Engineer: The target is an L7Ae/L30e/S12e/Gadd45 family protein from Bacillota: MPTSMQTLLGFAKKAGKLAAGESAVEAMLKRGIVNLVILAEDLPEKRKSYWLRRCDHLNVDSLTLGTKDELGRALGLSPRSILAVTDTQMAQAIKLKGKQIT

The starting nanobody, numbered sequentially along its chain, is: QVQLVESGGGLVQAGGSLRLSCAASGRTDGIFLAGWFRQAPGKERESVAAILLSDGTTHYADSVKGRFTISRDNSKNTVYLQMNSLKPEDTAVYYCAAADPNEVNPDDPYDYWGQGTQVTVSS

Co-folded model of the target and the binder:
Amino acid sequence: MPTSMQTLLGFAKKAGKLAAGESAVEAMLKRGIVNLVILAEDLPEKRKSYWLRRCDHLNVDSLTLGTKDELGRALGLSPRSILAVTDTQMAQAIKLKGKQIT
Amino acid sequence: QVQLVESGGGLVQAGGSLRLSCAASGRTDGIFLAGWFRQAPGKERESVAAILLSDGTTHYADSVKGRFTISRDNSKNTVYLQMNSLKPEDTAVYYCAAADPNEVNPDDPYDYWGQGTQVTVSS
Repeated sequence: MPTSMQTLLGFAKKAGKLAAGESAVEAMLKRGIVNLVILAEDLPEKRKSYWLRRCDHLNVDSLTLGTKDELGRALGLSPRSILAVTDTQMAQAIKLKGKQIT
Repeated sequence: QVQLVESGGGLVQAGGSLRLSCAASGRTDGIFLAGWFRQAPGKERESVAAILLSDGTTHYADSVKGRFTISRDNSKNTVYLQMNSLKPEDTAVYYCAAADPNEVNPDDPYDYWGQGTQVTVSS
């Protein structure tokens, strides 16, 4: 995962614009405040399919980016399989830059 | 399409202060994130501070927390870095940077960069 993406994710967490982990992400999705969901590349396919369908149902954008270890390191945390970004402009920047990587 | 110009660098004694300014011009209405970076000779460029322009939320490198303050004046399209209690290890070229969510450079979180301003802290 590029240093540029690590910087954006790290800032989003520090700014209070990012939630990490399945329970936190689900809670944020229910509140309708999520603008991007990020899924780890090494998440099992069954779990990826679940979250992709959830996002489609809620009309929320998603991106597959980085391993659980890479996502955790970007946030200064243990491995994380799923993230939610709540700031609109930050979500857009992450989405567009992330798609250029993959 | 966005131009960033830094000012306020110079030579200062250890323990002193400097205030850097970054003035933005051009198509600035898409800018959502601004930051300061620095690069010392023979070292990689490193993040110093960043500010989210929508709500003023800030972030600092551990090495500068409590000493540096990033702030903004949206009416002037200007971002500032107040540097207090300066140390010789703060010596570097300081760069202002800005991000636009519609730019697609995956190698860089920031899409526009200034030319840099030299800060030199003598012992």

Analyst: Every structure and outcome here is a computed prediction, with no experimental confirmation.

Engineer: Evaluate the effect of P109D, in the binder's CDR3, on affinity for the target.

Analyst: Predicted affinity decreases. P109 rests against the target's helical residues S4, T7 and L8, whereas the aspartate variant has no reliable bound pose. Proline's compact ring probably suits this surface and restrains the loop. The starting design remains the parent, the one we build on.

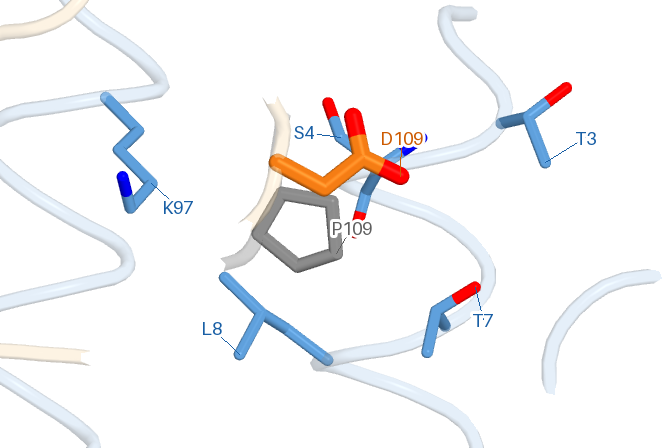
P109D laid onto the parent's pose, with the old side chain gray, the new one orange, and target T3, S4, T7, L8 and K97 blue. Only one of the repeated predictions is pictured each time, with dashes for its possible hydrogen bonds; the text goes by what most predictions agree on, which may be fewer bonds.

Engineer: Assume D108E is introduced next door. Is binding predicted to drop?

Analyst: No, it's predicted to rise. Both residues hydrogen-bond to target K97 through their backbone. Glutamate keeps the negative charge and reaches one methylene farther, but the contacts don't explain the gain. D108E is carried forward into the parent.

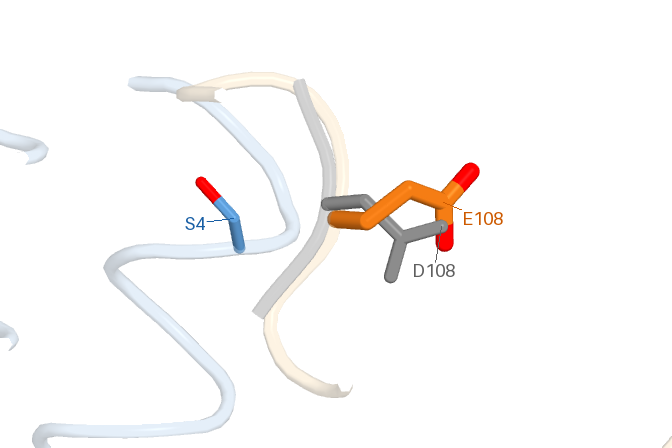
D108E beside target S4.

Engineer: If we make F32S in CDR1, do we lose affinity?

Analyst: Yes, predicted affinity falls sharply. The phenyl ring lies against Q89, M90 and A93 on a target helix, and with serine the binder cannot be placed with confidence. A small polar group likely leaves that partly nonpolar patch uncovered. We keep F32.

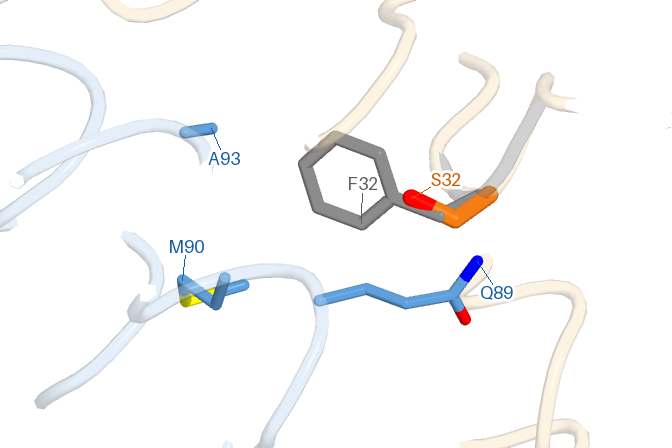
F32S laid onto the parent's pose, with target Q89, M90 and A93.

Engineer: What does D55E, in CDR2, do to affinity?

Analyst: It lowers the computed affinity. D55 forms a salt bridge with target K17. Glutamate keeps the bridge and also presses against the lysine, but binder L52 loses its own contact with K17. The longer acid may disturb how that lysine sits among its neighbours, so preserving the charge is not enough. D55 stays.

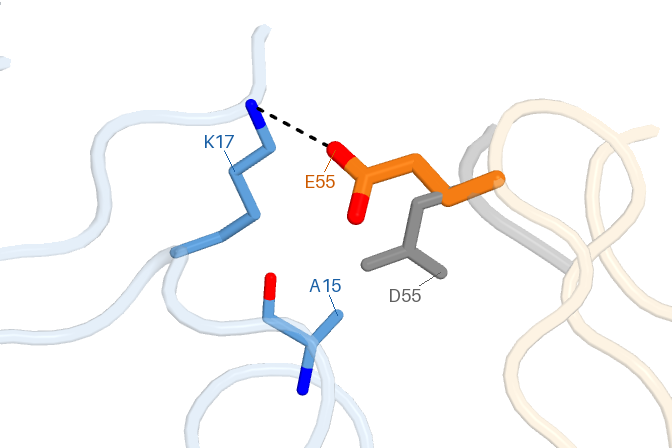
D55E near target A15 and K17, with the parent laid onto the new pose.

Engineer: Suppose this round brings N102H in CDR3. Is binding expected to drop?

Analyst: Yes, it's expected to drop. In the current parent, N102 only grazes target Q92 and L96, and the histidine variant gives no dependable pose. The bulkier ring may be hard to accommodate, though such light contacts leave the cause uncertain. The parent is unchanged.

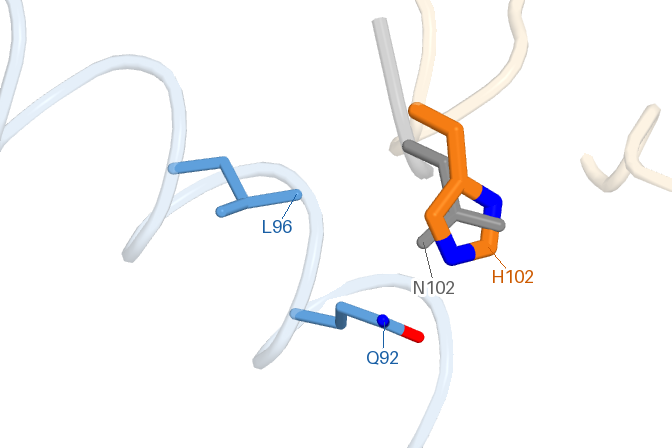
N102H with target Q92 and L96.

Engineer: If we make T57S in CDR2, does it cost affinity?

Analyst: No, predicted affinity is about the same. Threonine sits against target A15, while serine just brushes F11, A15 and K17. Serine retains the hydroxyl and gives up a methyl group, which suggests that the methyl contributes little. With no clear gain, the parent keeps T57.

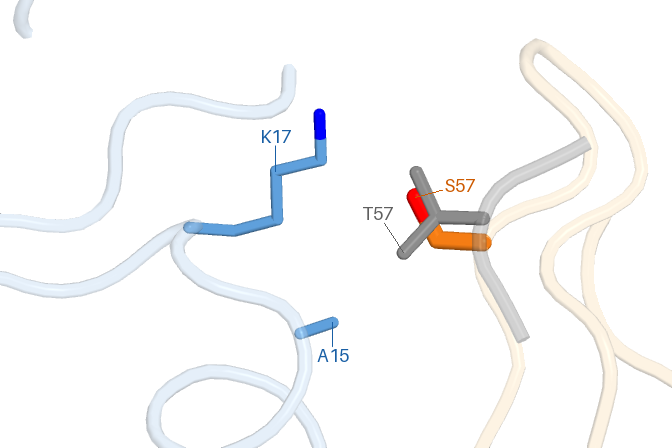
T57S beside target A15 and K17.

Engineer: Evaluate the effect of the CDR1 substitution L33S.

Analyst: Modelled affinity decreases greatly. L33 contacts target F11, as do binder A50 and L52, forming a hydrophobic cluster around the ring. The serine variant has no convincing bound arrangement, plausibly because a short polar side chain cannot fill leucine's place in that cluster. L33 is retained.

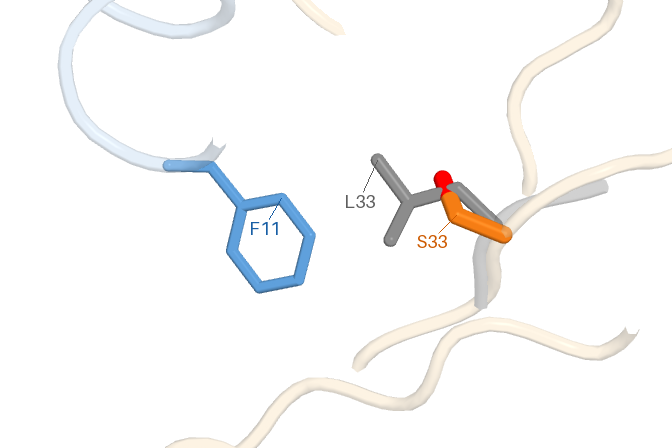
L33S laid onto the parent's pose, with target F11.

Engineer: Assume N105Q goes into CDR3. Is binding predicted to weaken?

Analyst: Yes, it's predicted to weaken a great deal. N105 hydrogen-bonds to target K97 through its backbone, and with glutamine the pose becomes uncertain. Glutamine has the same backbone, so that contact alone doesn't explain the loss. Asparagine often stabilizes turns and may help shape this loop. We keep it.

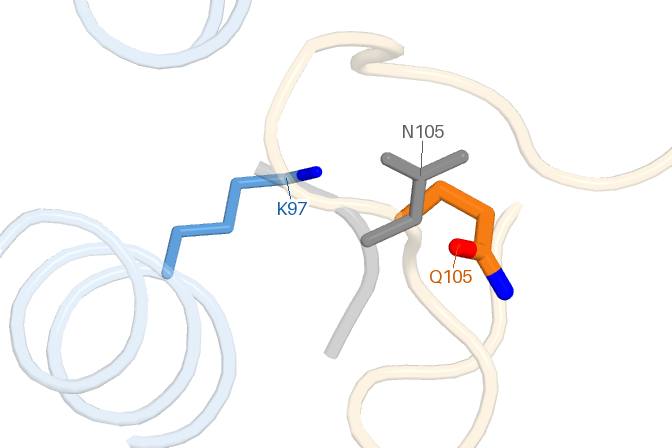
N105Q with target K97.

Engineer: If we make E108W in CDR3, do we lose affinity?

Analyst: Yes, computed affinity falls. E108 has its backbone hydrogen bond to target K97, while the tryptophan variant yields no trustworthy pose. The substitution removes a negative charge near a lysine and adds a bulky ring, and either could be responsible. E108 stays in the parent.

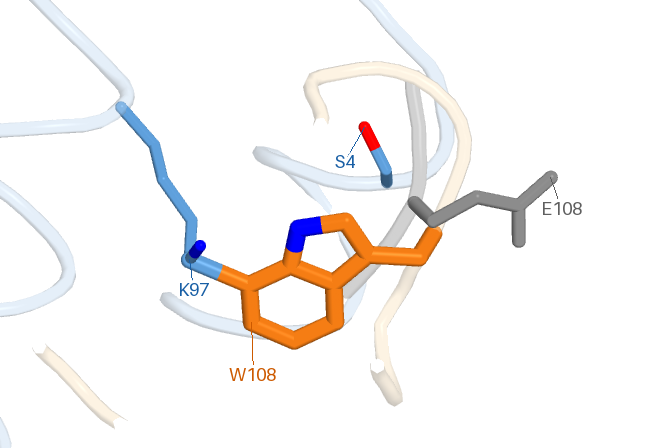
E108W near target S4 and K97.

Engineer: How does P109N, in the same loop, affect affinity?

Analyst: Predicted affinity decreases steeply. In this parent the proline lies against target S4 and T7, and asparagine leaves the binder without a reliable placement. Since both aspartate and neutral asparagine do worse, added charge cannot be the whole problem. Losing proline's ring and backbone restraint is the likelier shared cause, and P109 remains.

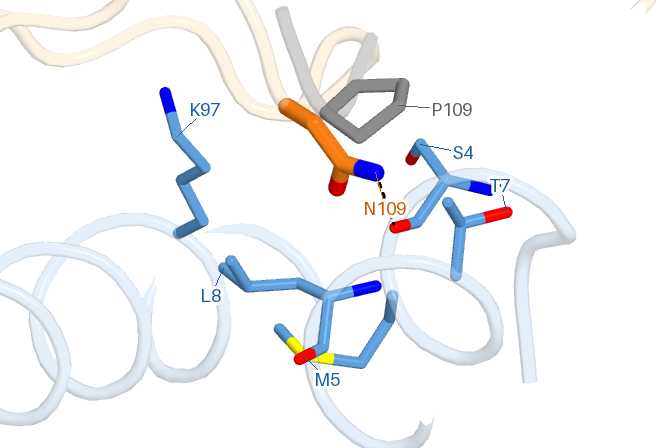
P109N with target S4, M5, T7, L8 and K97.

Engineer: Suppose we introduce F32G in CDR1. Is binding expected to drop?

Analyst: Yes, a large drop is expected. Glycine removes the side chain that covers target Q89, M90 and A93, and no well-defined pose emerges. It may also loosen the loop, but the similar result with serine points to lost hydrophobic packing. The parent keeps F32.

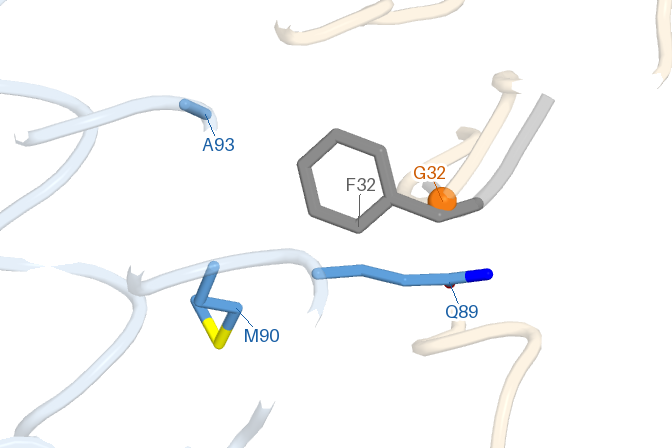
F32G beside target Q89, M90 and A93.

Engineer: If we make F32L instead, do we lose affinity?

Analyst: No, modelled affinity is roughly kept. Leucine touches target L8, Q89, M90 and A93 only lightly, and other contacts rearrange. Binder T57 gains packing against target K17, and the backbone of binder P101 hydrogen-bonds to target Q100. Against that, P101 leaves target Q89 and Q92, binder V104 leaves target L96, and binder D55 nears the like-charged target D87.

Taken with serine and glycine, this suggests that position 32 needs a sizeable hydrophobic group, though not necessarily an aromatic one. The parent stays as it is.

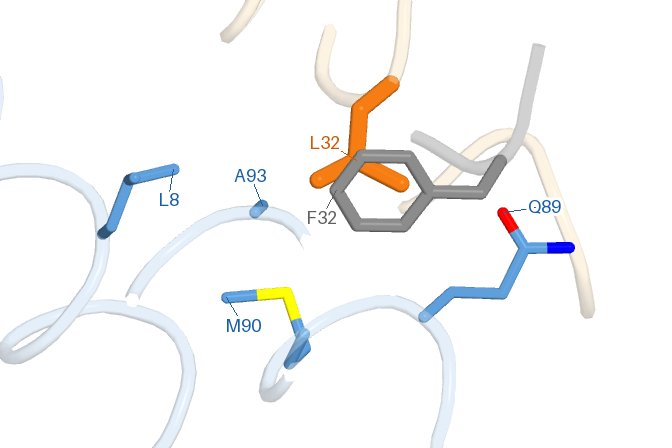
F32L with target L8, Q89, M90 and A93.

Engineer: Evaluate the effect of G30P, also in CDR1.

Analyst: There is no discernible effect on predicted affinity. Glycine and proline each just skim target Q89. They differ greatly in backbone freedom, so this peripheral position seems to tolerate stiffening without benefiting from it. The substitution is not carried forward.

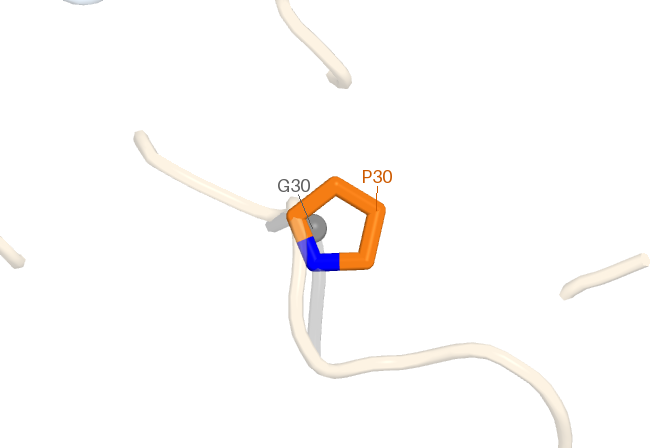
G30P, with no target residue close enough to be drawn.

Engineer: Assume N102Y is introduced in CDR3. Is binding predicted to fall?

Analyst: Yes, it's predicted to fall. Asparagine makes only glancing contact with target Q92 and L96, and the tyrosine variant cannot be positioned reliably. Histidine also does worse here, so aromatic bulk may fit poorly in this part of the loop. We retain N102.

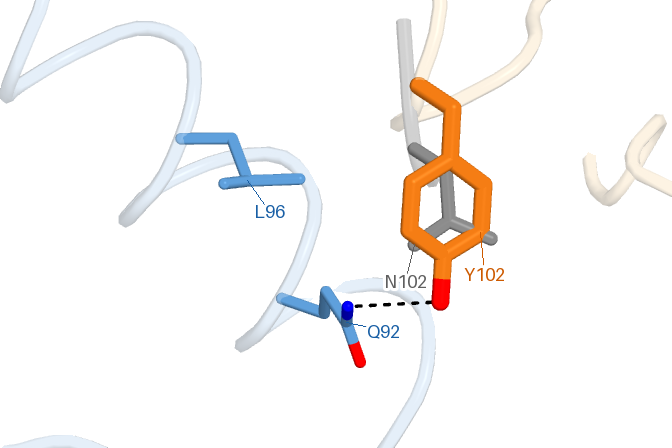
N102Y near target Q92 and L96.

Engineer: If this round makes L33E in CDR1, do we lose affinity?

Analyst: Yes, computed affinity falls heavily. Leucine offers target F11 a nonpolar surface, whereas glutamate gives no credible pose. Burying a carboxylate against that ring would probably strip away its water with little compensation. Glutamate is longer than serine and also does far worse, so hydrophobic character appears to matter beyond reach alone. L33 stays.

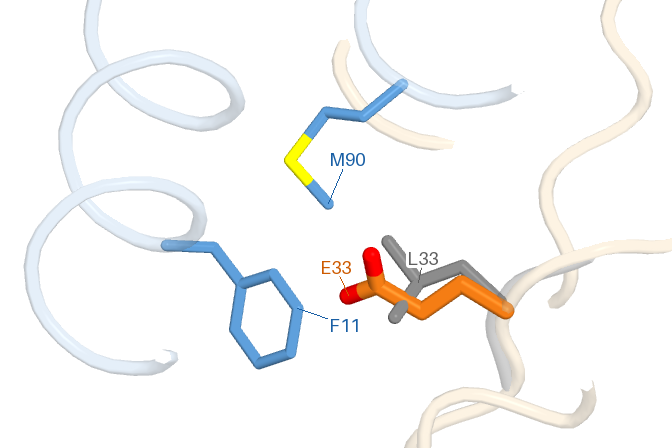
L33E laid onto the parent's pose, with target F11 and M90.

Engineer: What is the effect of T57Y, in CDR2, on affinity?

Analyst: Predicted affinity increases greatly. Where threonine rests on target A15, tyrosine spreads across F11, K14 and A15 and hydrogen-bonds to the backbone of K14. The ring likely extends the hydrophobic cluster while its hydroxyl anchors it to the helix. Serine's neutral result fits that reading: a small residue here leaves available surface unused. T57Y joins D108E in the parent.

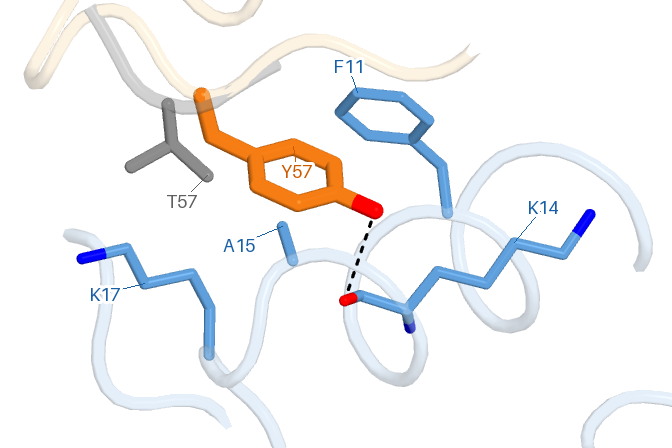
T57Y with target F11, K14, A15 and K17.

Engineer: Suppose L52Y is added in the same loop. Is binding expected to drop?

Analyst: Yes, it's expected to drop. L52 now nestles against target F11, K17 and M90. Tyrosine keeps K17 and M90 but loses F11. Binder S54 also loses a hydrogen bond to target D87, and binder Y57 no longer packs against target K14. The larger ring probably fits this space less well and unsettles its neighbours. We keep L52.

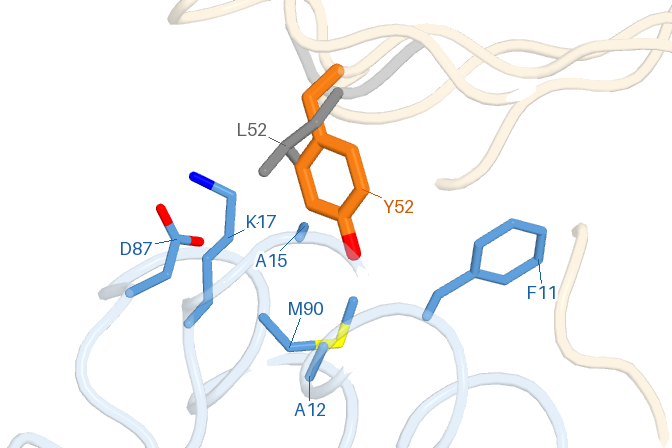
L52Y among target F11, A12, A15, K17, D87 and M90.

Engineer: If we make A99Q in CDR3, do we lose affinity?

Analyst: No, we're predicted to gain it. Alanine has no consistent contact with the target. Glutamine reaches target S4, packing against it and hydrogen-bonding to its backbone, and also hydrogen-bonds to target K97.

The pose shifts too. Binder F32 gains contact with target L8, the backbone of binder D100 bonds to target K97, and binder P101 trades target Q89 and Q92 for L96. The hydrogen bond from binder S54 to target D87 is lost. The amide's bridge between target helices plausibly drives the gain, though the rearrangement may contribute. A99Q is carried forward.

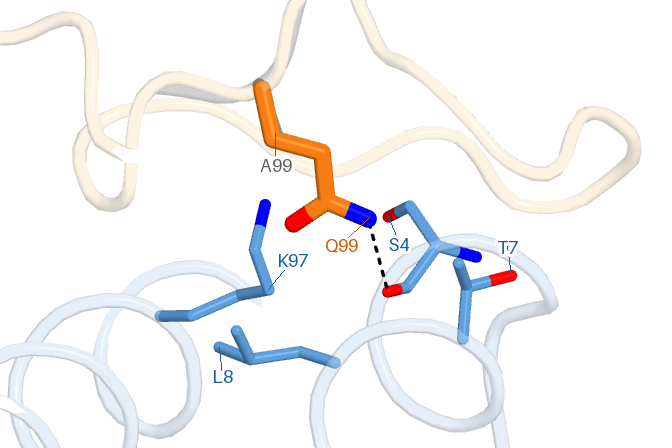
A99Q near target S4, T7, L8 and K97, with the parent laid onto the new pose.

Engineer: Which design is best overall?

Analyst: The one combining D108E, T57Y and A99Q. It is predicted to bind far better than the start, and its interface is modelled with confidence. Its sequence is: QVQLVESGGGLVQAGGSLRLSCAASGRTDGIFLAGWFRQAPGKERESVAAILLSDGYTHYADSVKGRFTISRDNSKNTVYLQMNSLKPEDTAVYYCAAQDPNEVNPDEPYDYWGQGTQVTVSS

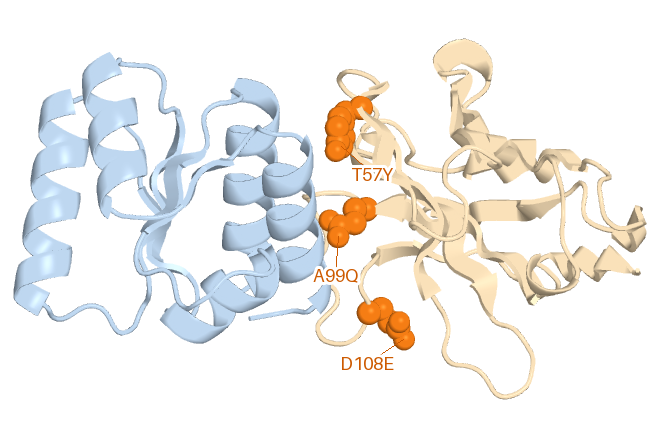
The whole final complex, with the target pale blue, the binder pale orange, and the side chains changed by T57Y, A99Q and D108E as orange spheres.

Engineer: What does this target want from a binder?

Analyst: The predictions favor hydrophobic cover over target F11 and the patch around M90 and A93. On the binder, that means leucines at 33 and 52 and a substantial nonpolar residue, phenylalanine or leucine, at 32.

Around that core, they favor side chains long enough to pack and also hydrogen-bond to the target's backbone: tyrosine at 57 for target K14, and glutamine at 99 for target S4, with a further bond to K97. Binder acids meet the target's lysines, D55 with K17 and D111 with K97, although no substitution tests D111. CDR3 binds extensively through its own backbone, and does best with N102, N105, E108 and P109, perhaps because they support its shape.

The predictions argue against tiny or polar residues in the hydrophobic core, aromatic rings at binder positions 52, 102 and 108, and polar replacements for P109. Even an extra methylene needs judging by position: it is favored at 108, disfavored at 55 and strongly disfavored at 105.